The target was a bacterial tyrosine--tRNA ligase.

Target sequence: MITEHAEAPHLRTLQKRLAKEVTIMVHSEEDYNAAVEASDILFGNATSAALKKLDEDTLLAVFEGVPRFEVAKSVLDEGVKAVDLFVDNAAVFASKGEMRKLVQGGGVSLNKEKLSAFDQVITSADLLDSKYLLVQRGKKNYFLIIAK

Starting minibinder sequence: SKDMKILLIYFFKIQGLMNELEAELKKKNPDKKEVLKLAAQLKHFMNKFVGQHDKIFKDTMDKGRFNYLKAFFKEILDFLDFLEEKYGQ

Modelled complex:
């Protein structure tokens, strides 16, 4: 029977067993290092260049569980102001005022690069894998916009 | 391979969440909402990991080893279910 104080040691044992079995499964240091680099995008100081290196499947795995929004690809082909996209189309921000304050404070990023203006024009040239935009609200709140 | 990279990405998410859950469980009075949140997130990524593992290995790994690993993954999921029941009361 597991007591309250035995739960943490038991979890640690399970983690160590899992890590051992994963190590045995993986025969490629290249795949391991690539997965580490990709995972650091959420938790580290990963650059926009590192983000752009991700293939579609890896990008989707890295951002599994973040809020997702869909937008018509034609909106991006014509160009759309960031404020219209992130407030009206995608609802990443509750209001244009909220977004303006955060942009002024350097708290909004597109594809890991700070947004230079709240009305910056976003086009299909900004898409990752021709499909995705990654938006950060603050340091840790990620949102994925999918262009269809 | 892409499939192996994706398996490892799910593993790293699990590892980070296990570290957070371990830290919470070590507290004198663990926050029930935090334990429940972390356990639910761990179950989600464990299920994704298991699906990815099966995709890679179901037809290629030694059957005895595959069955051993499936049982082990179930041990992890069962422990998370136990935590959810305990801290959901």
């Amino acid at each position: 029977m597991i007591t309250e104080h035995a739960e943490a040691p038991h979890l640690r044992t399970l983690q160590k067993r899992l890590a051992k079995e994963v190590t045995i499964m993986v025969h490629s240091e290249e795949d391991y290092n690539a997965a580490v680099e990709a995972s650091d995008i959420l938790f580290g100081n990963a650059t926009s260049a590192a983000l752009k290196k991700l293939d579609e499947d890896t990008l989707l795995a890295v951002f599994e569980g973040v809020p997702r929004f869909e937008v018509a690809k034609s909106v991006l082909d014509e160009g759309v102001k960031a404020v219209d996209l992130f407030v009206d189309n995608a609802a990443v921000f509750a209001s244009k005022g909220e977004m303006r304050k955060l942009v002024q404070g350097g708290g909004v990023s597109l594809n890991k690069e700070k947004l230079s203006a709240f009305d910056q024009v976003i086009t299909s040239a900004d898409l990752l894998d021709s499909k995705y935009l990654l938006v950060q609200r603050g340091k840790k709140n990620y949102f994925l916009i999918i262009a269809k | 391979s892409k499939d192996m990279k994706i398996l490892l990405i799910y593993f790293f998410k699990i590892q980070g969440l296990m570290n957070e859950l371990e830290a919470e469980l070590k507290k004198k009075n663990p926050d029930k909402k935090e334990v429940l949140k972390l356990a639910a997130q761990l179950k989600h990524f464990m299920n994704k990991f298991v699906g990815q593992h099966d995709k890679i290995f179901k037809d290629t790994m030694d059957k005895g080893r595959f069955n051993y690993l499936k049982a082990f993954f179930k041990e992890i999921l069962d422990f998370l279910d136990f935590l959810e029941e305990k801290y959901g009361q």

All structures were predicted, and every effect came from comparing models rather than from measurement.

## Mutant 1: M18F

The M18F mutant was classed as neutral in predicted affinity against its parent, the starting design. Met18, on the binder's first helix, lay against target Leu11 and Gln15. Phenylalanine kept both and reached target Leu14, while binder Ile9 picked up target Ala38. Methionine apparently covered this largely hydrophobic patch well enough. Only improvements replaced the parent, so the swap was dropped.

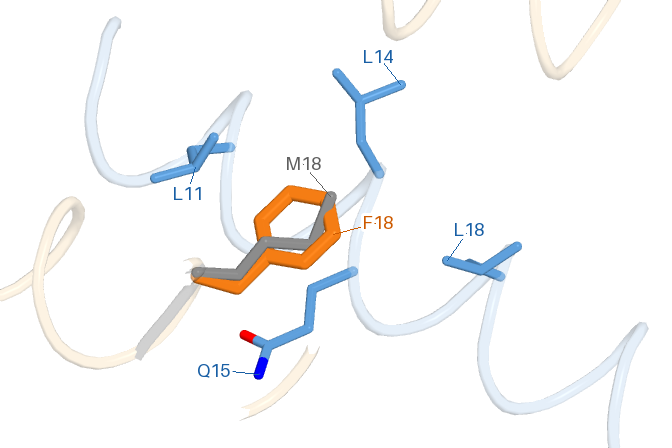
M18F, with the old side chain in gray, the new one in orange, and target Leu11, Leu14, Gln15 and Leu18 in blue. Dashes in these pictures mark polar contacts in a single prediction; only those that persist from model to model count as bonds in the text.

## Mutant 2: G16R

The G16R substitution was predicted to be neutral with respect to affinity. Gly16, on the binder's first helix, had no side chain and no steady contact with the target. Arginine reached target Phe43. Its flat, charged tip generally suits an aromatic ring, but the added contact did not set this mutant apart.

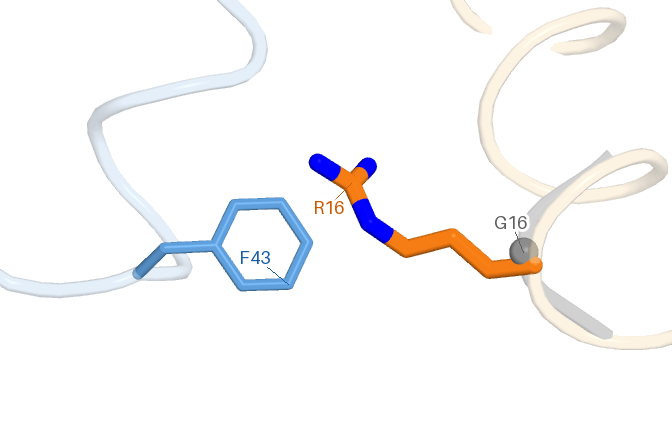
G16R beside target Phe43.

## Mutant 3: K13R

Modelled binding after K13R was on par with the parent's. Lys13, on the binder's first helix, rested on target Val62 and hydrogen-bonded to its backbone. Arginine, which offers more hydrogen-bond donors, bonded to the backbones of target Val62 and Glu64 and leaned on Leu42 instead. The two arrangements seemed to be worth about the same here.

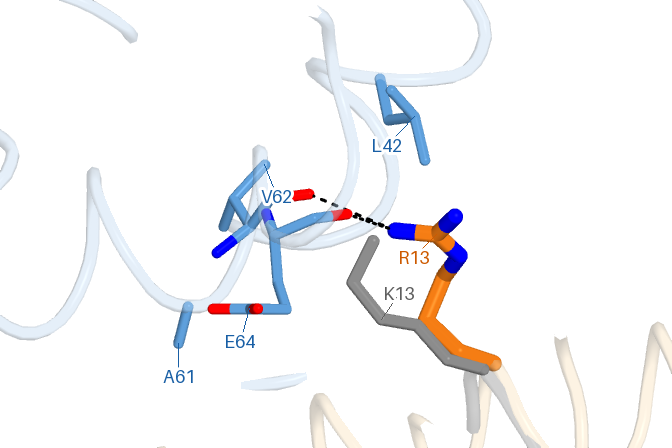
K13R with target Leu42, Ala61, Val62 and Glu64.

## Mutant 4: K48R

For K48R, expected binding matched the parent's. At this position on the binder's second helix, lysine and arginine both lay against target Glu64 and formed a salt bridge with it, so either positive side chain appeared to serve. Elsewhere, binder Tyr10 gained a hydrogen bond to the same glutamate, while binder Lys26 came near the like-charged target Arg12.

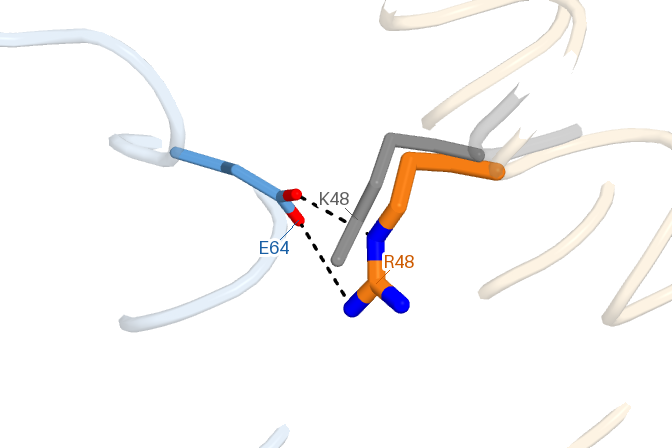
K48R next to target Glu64.

## Mutant 5: Y68N

The Y68N variant was predicted to leave the binder just as able to bind. Tyr68, on the binder's third helix, hydrogen-bonded to target Arg17, which the shorter asparagine hardly reached. Binder Glu75 also lost its salt bridge to that arginine, and binder Phe73 its contact with target Leu18. New packing of binder Ile9 on target Ala38, and of binder Phe72 on target Leu14, may have compensated.

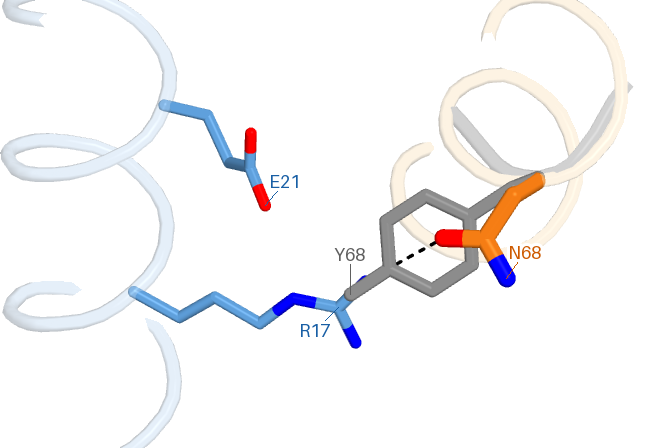
Y68N with target Arg17 and Glu21.

## Mutant 6: K86Y

The computed classification of K86Y was affinity-neutral. Lys86, near the end of the binder's third helix, touched target Glu4 and formed a salt bridge with Glu7. Tyrosine only grazed them, and binder Phe82 and Tyr87 also lost hold of target Glu7. These losses carried no evident cost, suggesting that those contacts contributed little.

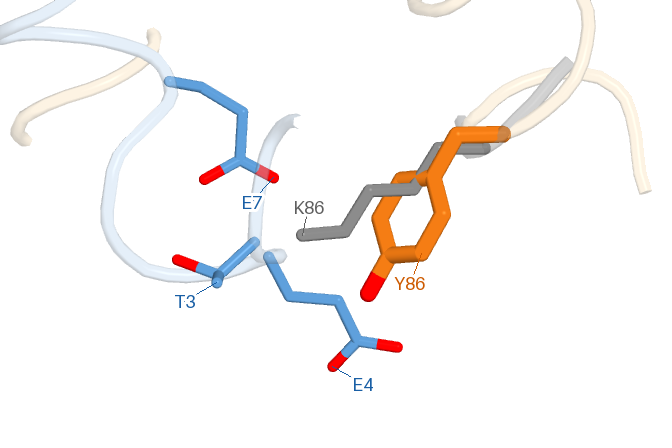
K86Y near target Thr3, Glu4 and Glu7.

## Mutant 7: F79W

The F79W substitution had no clear effect on predicted affinity. Phe79, on the binder's third helix, sat among target Ile2, Glu7, His10, Leu11 and Leu14, and tryptophan kept all but Ile2. Binder Ile9 gained target Ala38, while binder Lys5, Ile76 and Phe82 lost target Asp55, Leu18 and Glu7, respectively. The site seemed to accept a larger ring without rewarding it.

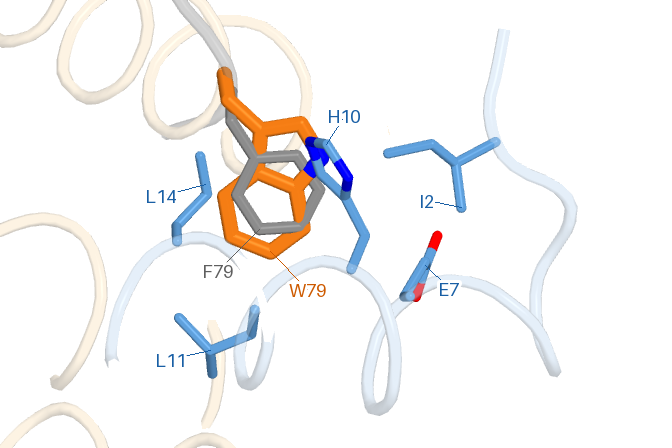
F79W among target Ile2, Glu7, His10, Leu11 and Leu14.

## Mutant 8: N19D

After N19D, predicted binding was level with the parent's. Asn19, on the binder's first helix, only brushed target Arg12. Aspartate formed a salt bridge with it and a hydrogen bond with target Gln15. Charged groups must shed water to pair up, a cost that may have cancelled the benefit.

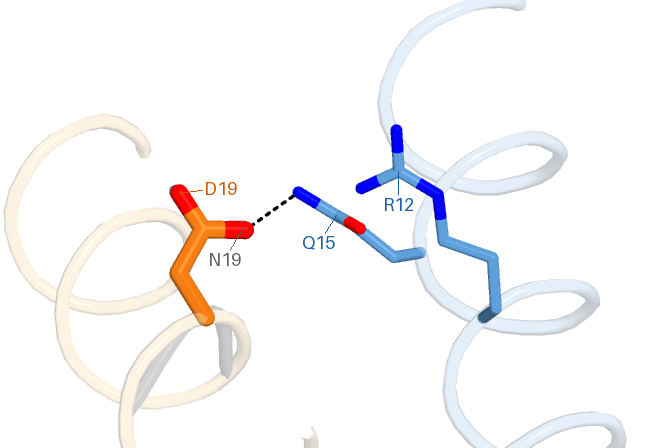
N19D with target Arg12 and Gln15.

## Mutant 9: L25K

The L25K mutant was expected to bind about as well as the parent. Leu25, late in the binder's first helix, touched target Glu7 and Ala8. Lysine gave up the alanine and formed salt bridges with target Glu4 and Glu7, and binder Glu22 gained one with target Arg12. However, binder Phe82 and Lys86 no longer lay against target Glu7, so the swap may simply have traded one set of contacts for another.

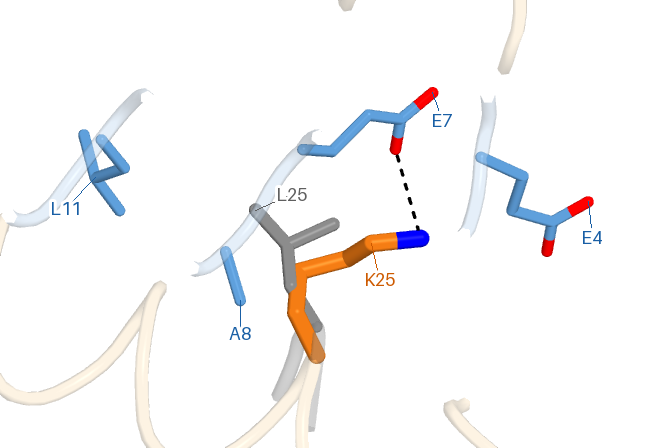
L25K with target Glu4, Glu7, Ala8 and Leu11.

## Mutant 10: L8I

In the models, L8I left the binder equally able to bind. Leu8, on the binder's first helix, nestled among target Val26, Asp31, Tyr32 and Ala35. Isoleucine, equal in size and similarly hydrophobic, met the same residues, so branching seemed to matter little. The starting design remained the parent.

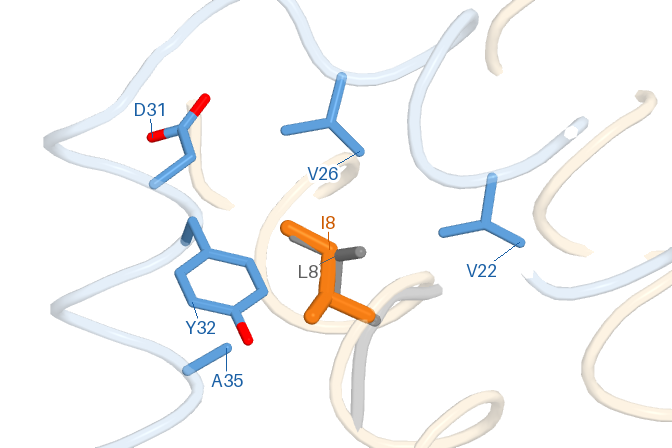
L8I among target Val22, Val26, Asp31, Tyr32 and Ala35.

## Mutant 11: K5V

The prediction classed K5V as affinity-enhancing. Lys5, early in the binder's first helix, touched target Ala34 and formed a salt bridge with Asp55. Valine settled against target Asp31, Ala34 and Ala35. Meanwhile, binder Lys2 took over the bridge to target Asp55, and binder Ile6 gained target Thr58. A compact nonpolar side chain probably suited the alanine surface better, especially with another lysine supplying the charge. This mutant became the parent.

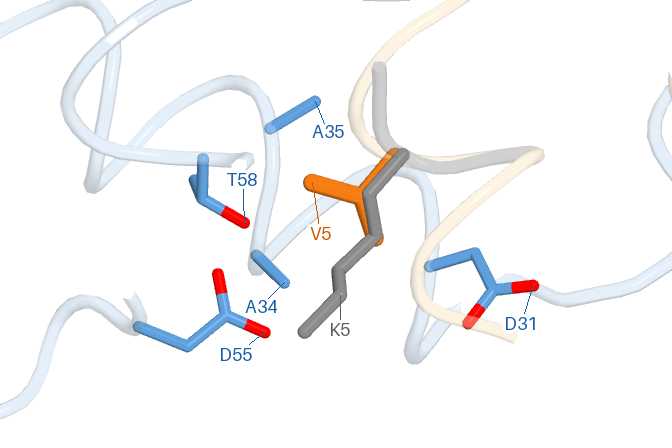
K5V with target Asp31, Ala34, Ala35, Asp55 and Thr58.

## Mutant 12: G16R

On the K5V parent, the G16R substitution enhanced predicted affinity. As before, arginine reached target Phe43 where glycine had offered no steady contact. That contact alone did not explain why the swap helped now and had been neutral earlier, but the result showed that a neutral swap can merit retesting on a new parent. K5V+G16R was carried forward.

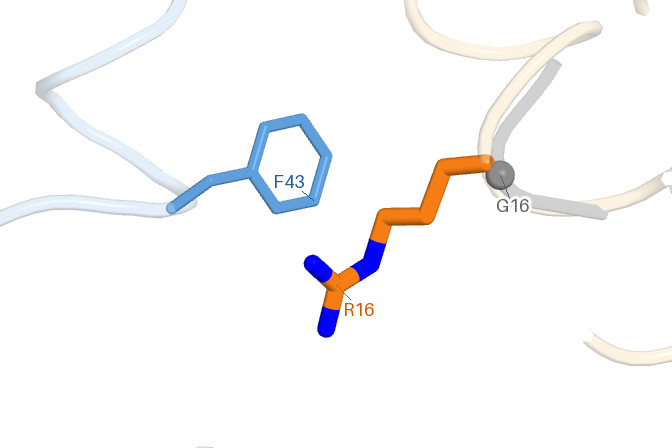
G16R and target Phe43.

## Mutant 13: K13R

Computed binding after K13R was better than that of the K5V+G16R parent. Binder Lys13 had touched target Val62 and bonded to its backbone. Arginine instead bonded to the backbone of target Glu64 and lay against Leu42 and Phe43. It had not reached that phenylalanine in the earlier attempt, so binder Arg16, about a helical turn away, may have helped form a shared patch around the ring. The parent became K5V+K13R+G16R.

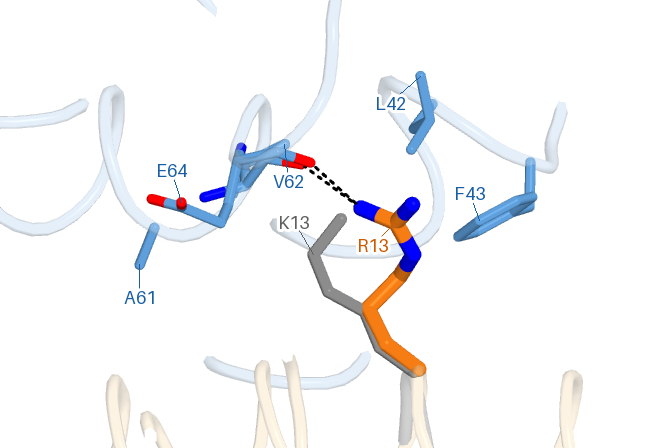
K13R with target Leu42, Phe43, Ala61, Val62 and Glu64.

## Mutant 14: Q15K

For Q15K, binding was expected to be on par with the new parent's. The binder's Gln15, on its first helix, skimmed the target's Gln15 and Ala19. Lysine made a backbone hydrogen bond with target Gln15, but its charge found no acidic partner, which may be why it offered no advantage.

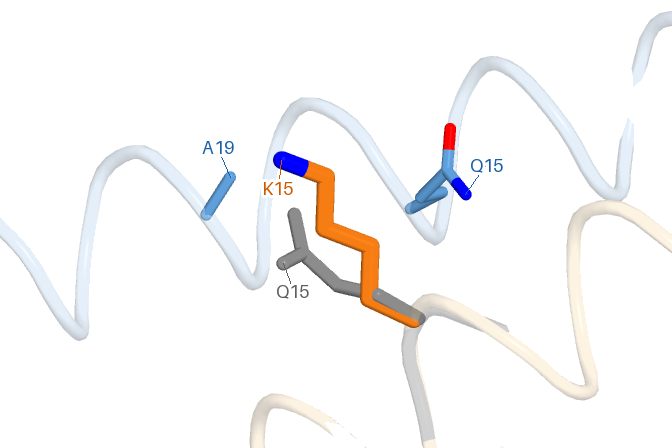
Binder swap Q15K near target Gln15 and Ala19.

## Mutant 15: F82E

The F82E variant was modelled as no more or less able to bind. Phe82, on the binder's third helix, rested on target Glu7, whereas glutamate touched target Ile2 instead. Tolerance of so different a side chain suggested that the ring contributed little.

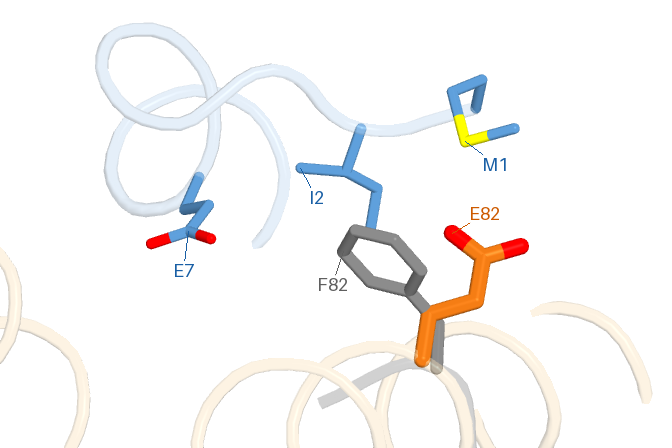
F82E with target Met1, Ile2 and Glu7.

## Mutant 16: K2R

The K2R mutant fell in the neutral class for predicted affinity. Lys2, at the start of the binder's first helix, formed salt bridges with target Asp55 and Asp57. Arginine kept both and added packing against the former, while binder Leu8 lost target Tyr32. Either positive residue appeared to satisfy this acidic pair.

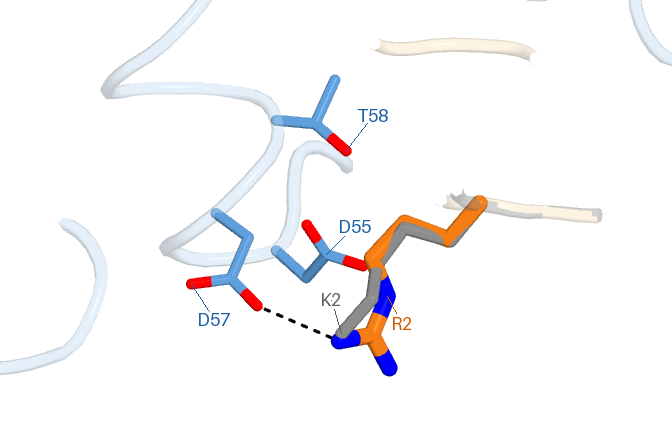
K2R beside target Asp55, Asp57 and Thr58.

## Mutant 17: F82Y

The F82Y substitution was neutral with respect to computed affinity. Tyrosine preserved binder Phe82's contact with target Glu7 and reached Ile2, hydrogen-bonding to the glutamate and to the isoleucine's backbone. Together with F82E, this pointed to a permissive position where extra contacts counted for little.

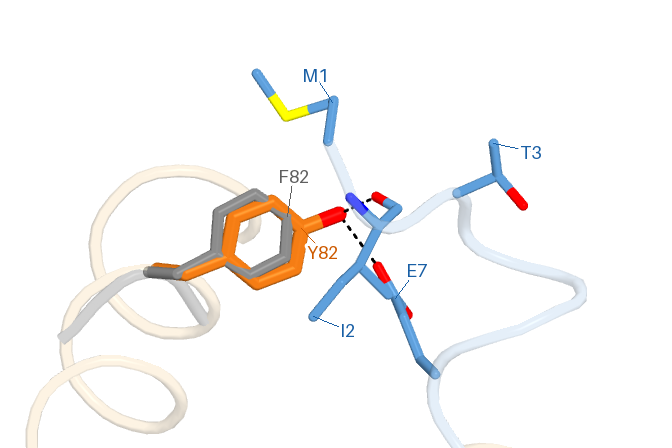
F82Y with target Met1, Ile2, Thr3 and Glu7.

## Mutant 18: L8H

Predicted binding after L8H was far worse than the parent's. Histidine touched the same target residues as binder Leu8, namely Val26, Tyr32 and Ala35. Elsewhere, binder Ile9 lost target Ala38 and binder Phe82 gained target Ile2, changes that hardly explained so large a drop. Since isoleucine had been tolerated in the starting design, the likely cause was burying a polar ring in a mostly hydrophobic site. Leucine was kept.

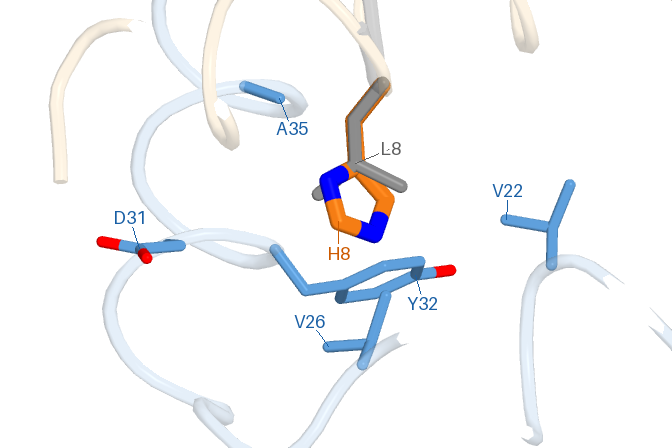
L8H among target Val22, Val26, Asp31, Tyr32 and Ala35.

## The resulting design

The best design was K5V+K13R+G16R. It had a confidently modelled interface and was predicted to bind far better than the starting design.

Final sequence: SKDMVILLIYFFRIQRLMNELEAELKKKNPDKKEVLKLAAQLKHFMNKFVGQHDKIFKDTMDKGRFNYLKAFFKEILDFLDFLEEKYGQ

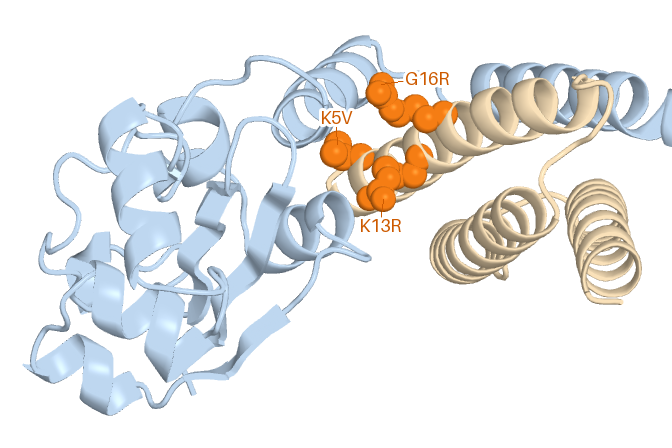
The final complex, with the target in pale blue, the binder in pale orange and the changed side chains as orange spheres.

## What the predictions favored

Every gain came on the binder's first helix. The predictions favored a compact nonpolar residue at position 5, facing target Ala34 and Ala35. They also favored arginines at positions 13 and 16 around target Phe43, although Arg16 helped only once Val5 was present, and Arg13 once both were. Position 8 accepted leucine or isoleucine, and position 2 paired with target Asp55 and Asp57 as either lysine or arginine.

Much of the remaining interface was hydrophobic. Binder Phe11, Phe49, Phe72, Phe73 and Ile76 surrounded target Leu18, while binder Ile9 and Phe12 flanked target Ala35. None of these was swapped, so their importance was inferred from contacts alone.

The clearest thing to avoid was histidine, and probably other polar residues, at binder position 8. Larger side chains at binder positions 18 and 79, and extra salt bridges or hydrogen bonds at 19, 25 and 82, brought no predicted gain on the parents tested.